Client: Which surface of the target does this antibody Fv cover?

Consultant: A mostly helical patch on a Streptomyces STAS domain-containing protein, where a tryptophan and two leucines lie between two aspartates. All structures and binding outcomes here are computed, not measured.

Client: Here is the target: MNIITTLDGPTARISPRGEIDFDALPPLRAAADALPPQVTDVQWDLSHTPFMDIAGLHLLFGPGSGPRHRTTVTGLRDQPLWLLLTAADVNPAVFDLARLLPDVPPARFRPAAA

And the starting Fv, numbered sequentially along each chain: VH: QVQLQESGPGLVKPSETLSLTCTVSGFSVSIRLWHWVRQAPGKGLEWLGVIARGGITLYNTPFTSRLTISVDTSKNQFSLKLSSVTAADTAVYYCARGEAGTFAHWGQGTLVTVSS VL: EIVLTQSPDFQSVTPKEKVTITCRASQSAGNYLHWYQQKPDQSPKLLIKHASTLQSGIPSRFSGSGSGTDFTLTINSLEAEDAATYYCQQLLMLPPTFGQGTKLEIK

Binder residues carry a VH or VL label. VH Ile56 rests on target Leu81 and Leu85, and the VH Glu99 backbone hydrogen-bonds to Asp89. With VH Ile56→Val/Glu99→Leu, would the complex be more or less stable?

Consultant: Less stable, by prediction. The mutant has no reliable pose, and neither swap can be singled out.

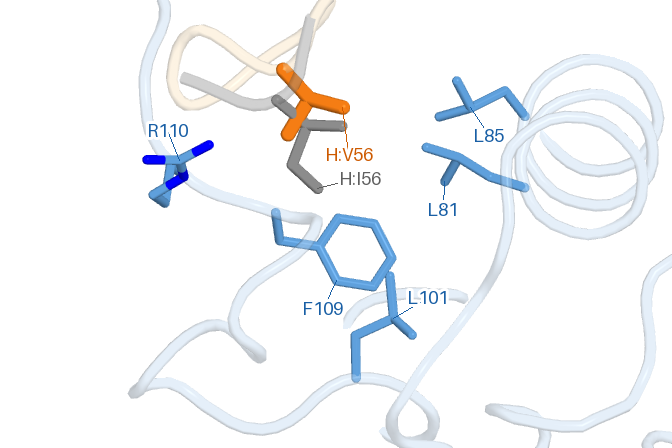
VH Ile56→Val near target Leu81 and Leu85, with the old side chain gray, the new one orange and the target blue. Throughout, dashed lines are the polar contacts of just the one model drawn; the description keeps to bonds found in a majority of the models.

Client: VH Leu33 touches target Leu85 and Asp89, and VH Leu58 touches Asp78, Leu81 and Trp82. VL Leu91 and Leu94 meet Trp82, the latter also Asp78. Would you call VH Leu33→Ile/Leu58→Phe with VL Leu91→His/Leu94→Tyr stronger or weaker?

Consultant: Weaker, as modelled. Its placement is too uncertain for contacts to explain why.

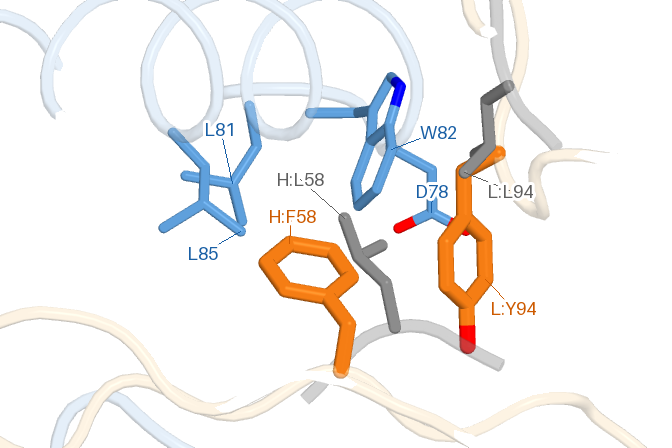
VH Leu58→Phe and VL Leu94→Tyr beside target Asp78, Leu81, Trp82 and Leu85.

Client: VL Pro96 lies against target Trp82. Is VL Pro96→Phe a downgrade from the parent sequence?

Consultant: Yes, a large predicted downgrade, with no dependable pose. A phenyl ring may crowd the tryptophan, and losing proline may loosen CDR-L3.

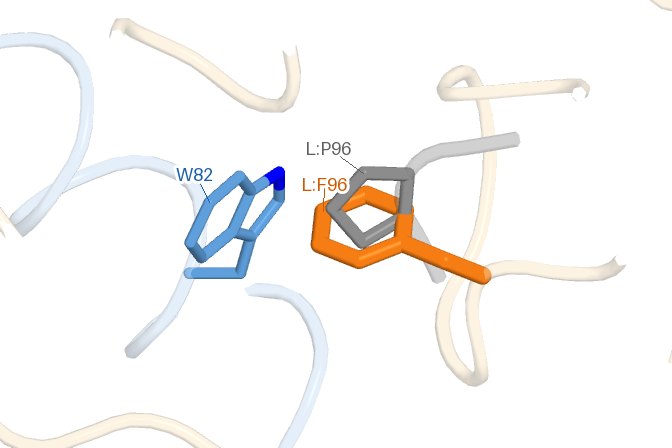
VL Pro96→Phe beside target Trp82.

Client: VH Gly98 grazes target Asp89, and the VH Ala100 backbone hydrogen-bonds to it. Would dropping VH Gly98→Asp/Ala100→Ser mean missing a better binder?

Consultant: No, drop it; predicted binding falls sharply and the pose is unresolved. The new carboxylate could repel Asp89 or crowd CDR-H3, though the swaps aren't separated.

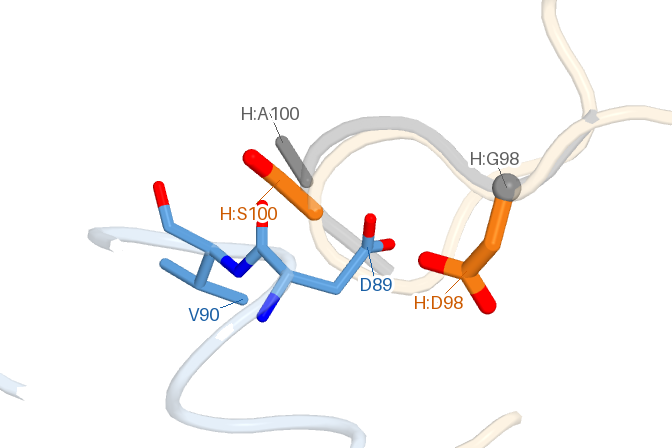
VH Gly98→Asp/Ala100→Ser laid onto the parent's pose, with target Asp89 and Val90.

Client: Back to VH Leu33, on target Leu85 and Asp89. Would VH Leu33→Asp make the complex more or less stable?

Consultant: Far less stable, computationally, with no trustworthy pose. It probably sacrifices a hydrophobic contact while putting like charges together.

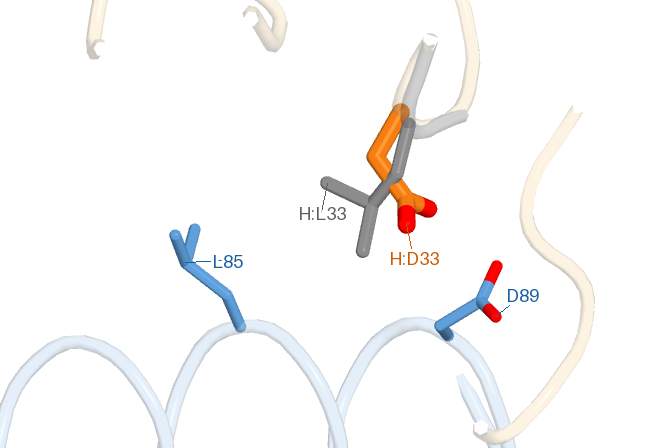
VH Leu33→Asp laid onto the parent's pose, with target Leu85 and Asp89.

Client: VH Arg32 forms a salt bridge with target Asp89, while VH Thr57 has no lasting contact. Is VH Arg32→Pro/Thr57→Gly stronger or weaker?

Consultant: Much weaker in the prediction, and not reliably placed. Proline cannot make that bridge, and either swap might disturb its loop's backbone.

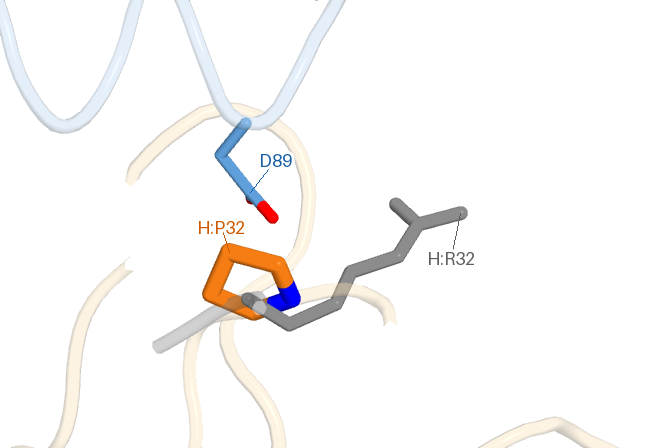
VH Arg32→Pro beside target Asp89.

Client: VH Leu58, VL Leu94 and VL Pro96 surround target Trp82, and the VH Gly101 backbone bonds to Asp89. Should VH Leu58→Ser/Gly101→Phe with VL Leu94→Asp/Pro96→Tyr count as a downgrade?

Consultant: Yes, a steep one is predicted. No clear pose emerges, but changing so much around the tryptophan plausibly spoils its fit.

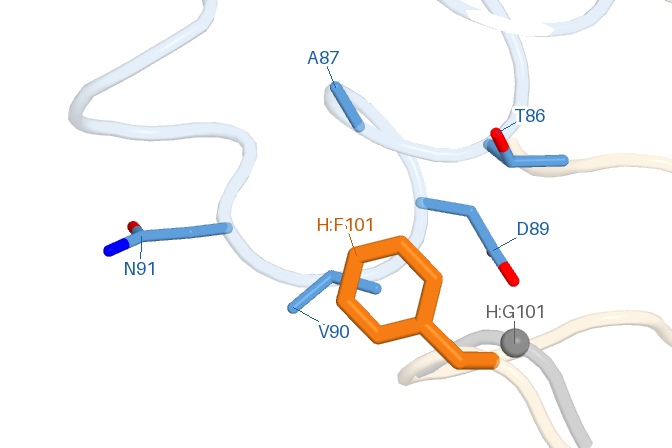
VH Gly101→Phe laid onto the parent's pose, near target Thr86, Asp89 and Val90.

Client: VH Ala100 meets target Asp89 through its backbone. If I drop VH Ala100→Gly, do I miss a better binder?

Consultant: Yes, keep it; it is predicted to bind better and becomes the parent sequence. The hydrogen bond to Asp89 now runs backbone to backbone, perhaps because glycine lets the loop turn more freely.

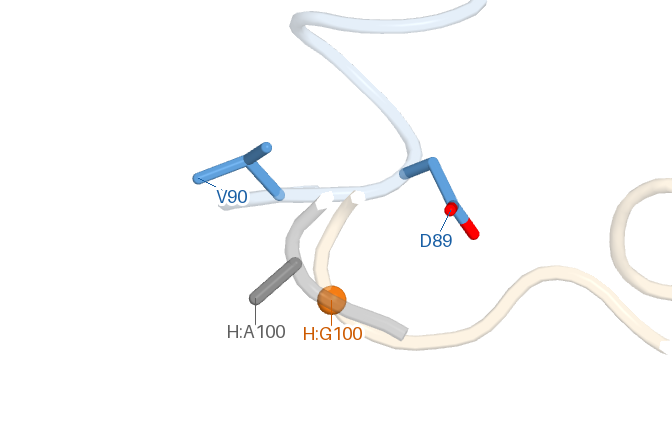
VH Ala100→Gly beside target Asp89 and Val90.

Client: In this parent, VH Arg32 only brushes target Asp89, and VL Gln55 has no consistent contact. VL Leu91 touches and backbone-bonds to Trp82, which VL Leu92 skims. Is the complex more or less stable with VH Arg32→Gly and VL Gln55→His/Leu91→Ser/Leu92→His?

Consultant: More stable, as computed, so all four carry forward. VL Ser91 keeps the backbone bond, VL His92 reaches target Phe51, and the other two still touch little or nothing. The pose shifts, bringing VH Leu33 onto Thr86 and VH Ile56 onto Leu85, while CDR-H3 rearranges its bonds to Asp89. Better seating on the helix may explain the gain, but no single swap earns the credit.

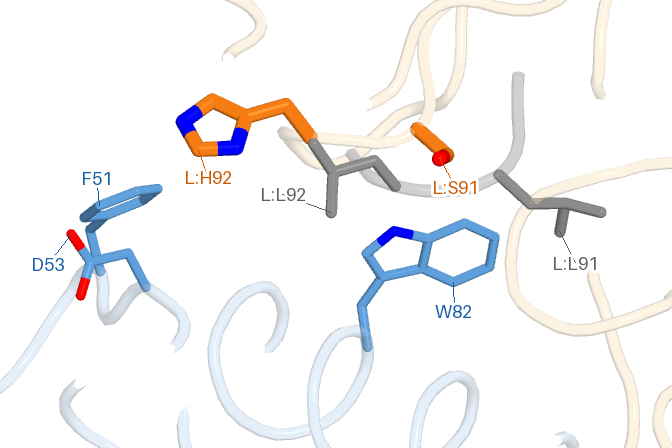
VL Leu91→Ser/Leu92→His near target Phe51, Asp53 and Trp82.

Client: VH Gly98 still just grazes target Asp89. Would VH Gly98→Val be stronger or weaker?

Consultant: Far weaker, by prediction, without a settled pose. Together with the earlier aspartate mutant, that suggests little room for a side chain here.

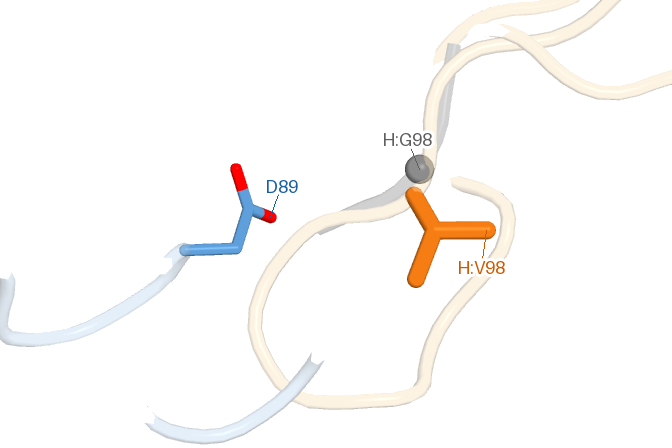
VH Gly98→Val laid onto the parent's pose, with target Asp89.

Client: VH Gly32 skims target Asp89, VH Leu33 covers Leu85, Thr86 and Asp89, and VH Ile51 has no regular partner. VL Leu94 lies on Asp78, Gln79 and Trp82. Is VH Gly32→Gln/Leu33→Gln/Ile51→Leu with VL Leu94→Lys a downgrade?

Consultant: Yes, a large one in the model. VH Gln33 bonds to the Leu85 backbone and VL Lys94 forms a salt bridge with Asp78, but the pose moves. VH His35 leaves Trp82, VH Ile56 leaves Leu85, and VL Met93 leaves Phe51. The new contacts apparently don't repay the lost packing.

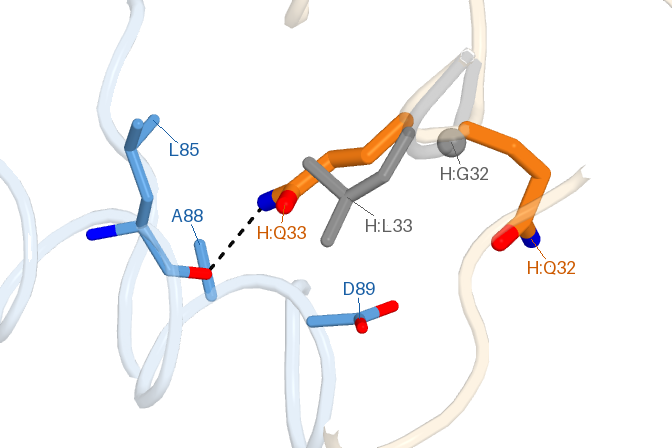
VH Gly32→Gln/Leu33→Gln near target Leu85, Ala88 and Asp89, with the parent laid onto the new pose.

Client: With VH Gly32 skimming target Asp89 and VL Leu94 on Asp78, Gln79 and Trp82, would skipping VH Gly32→Arg with VL Leu94→His cost me a better binder?

Consultant: Yes, keep it; modelled binding improves, making this the parent sequence. VH Arg32, the starting residue, bridges to Asp89 again. VL His94 retains leucine's partners, and a shift in pose brings VH Trp47 against Trp82. Charge pairing and a polar ring suited to that mixed surface may both help.

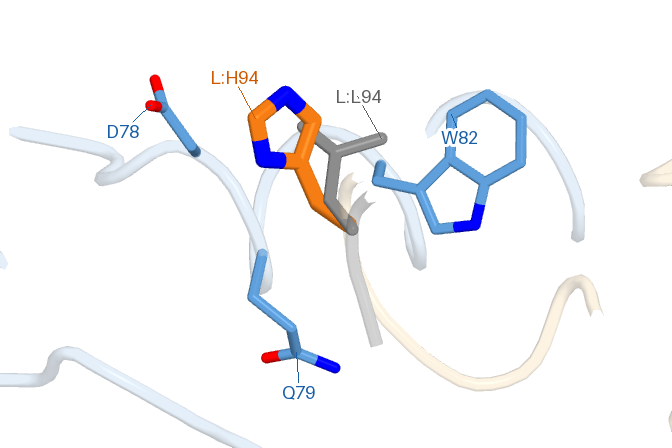
VL Leu94→His beside target Asp78, Gln79 and Trp82.

Client: VL Pro96 still sits on target Trp82. Would VL Pro96→Val leave the complex more or less stable?

Consultant: Less stable, it is predicted. Valine still touches Trp82, but VH Trp47 loses that contact, VH Leu58 loses Leu81, and VL His94 loses Gln79. Proline probably holds the surrounding site in shape.

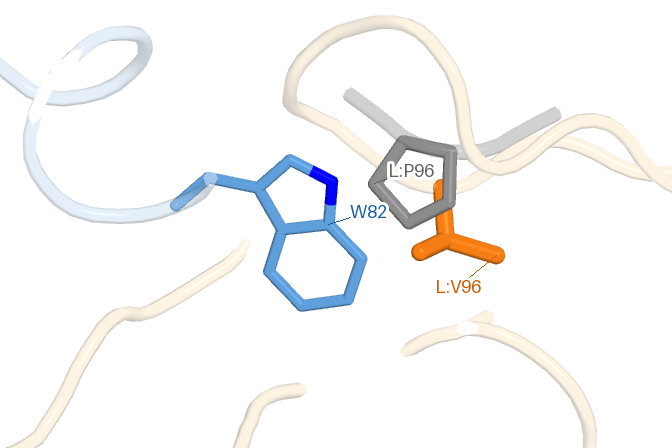
VL Pro96→Val beside target Trp82.

Client: The VH Gly100 backbone bonds to target Asp89. Would you call VH Gly100→Thr stronger or weaker?

Consultant: Weaker, as computed. Threonine keeps the bond and reaches Val90, but the pose shifts and VH Arg32 no longer lies against Asp89. As the alanine comparison suggests, glycine's flexibility may matter more than added contact.

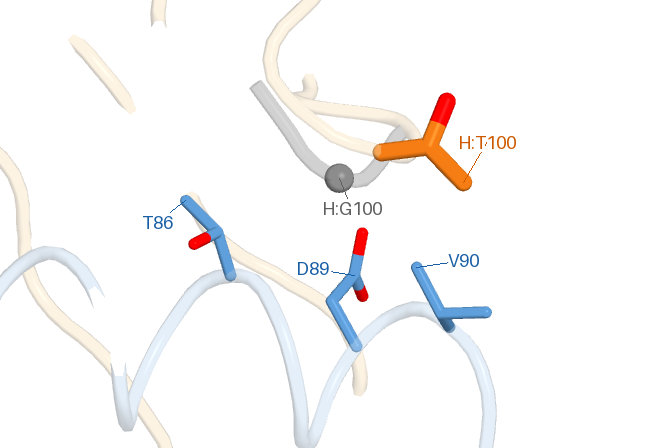
VH Gly100→Thr near target Thr86, Asp89 and Val90.

Client: VH Arg53 bonds to the target's Pro105 backbone and lies along Pro105, Pro106 and Ala107. VH Leu58 covers Asp78, Leu81 and Trp82. Is VH Arg53→Ile/Leu58→Asn a downgrade?

Consultant: Yes, a severe predicted downgrade. VH Ile53 loses hold of the target loop, and VH Asn58 touches Leu81 and Leu85 but neither Asp78 nor Trp82. Either loss could be responsible.

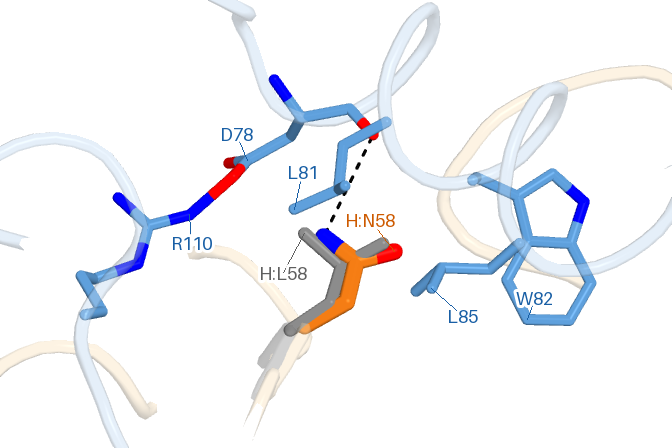
VH Leu58→Asn near target Asp78, Leu81, Trp82 and Leu85, with the parent laid onto the new pose.

Client: Which sequence ranks best overall?

Consultant: The one differing from the start by VH Ala100→Gly and VL Gln55→His/Leu91→Ser/Leu92→His/Leu94→His. It has a confidently modelled interface and far better predicted binding than the start: VH: QVQLQESGPGLVKPSETLSLTCTVSGFSVSIRLWHWVRQAPGKGLEWLGVIARGGITLYNTPFTSRLTISVDTSKNQFSLKLSSVTAADTAVYYCARGEGGTFAHWGQGTLVTVSS VL: EIVLTQSPDFQSVTPKEKVTITCRASQSAGNYLHWYQQKPDQSPKLLIKHASTLHSGIPSRFSGSGSGTDFTLTINSLEAEDAATYYCQQSHMHPPTFGQGTKLEIK

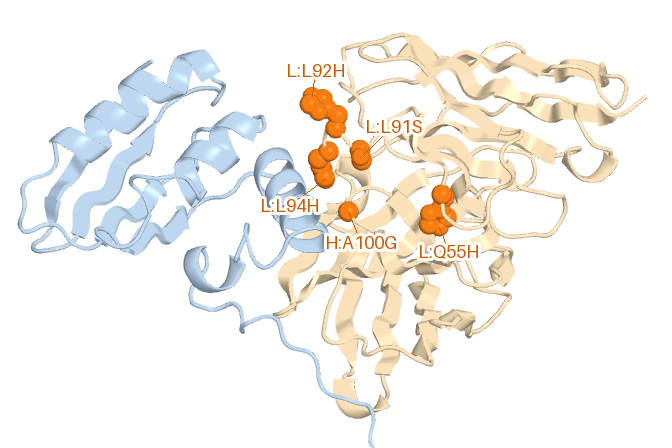
The final complex, with the target pale blue, the binder pale orange and side chains that differ from the start as orange spheres.

Client: So what does this target want from a binder?

Consultant: The predictions favor enclosing target Trp82 with VH His35, Trp47 and Leu58 and VL His94 and Pro96, plus a backbone bond from VL Ser91. They favor hydrophobic VH Leu33 and Ile56 over Leu85, and VL Met93 against Phe51. Target Asp89 suits a positive VH Arg32 and a backbone bond from CDR-H3, with glycines at VH 98 and 100, while the long VH Arg53 holds the Pro105 loop.

Single swaps argue against an acid at VH 33, branched side chains at VH 98 or 100, and replacing VL Pro96. Less certainly, the combined mutants warn against trading packing on Trp82 and Leu85 for extra polar contacts.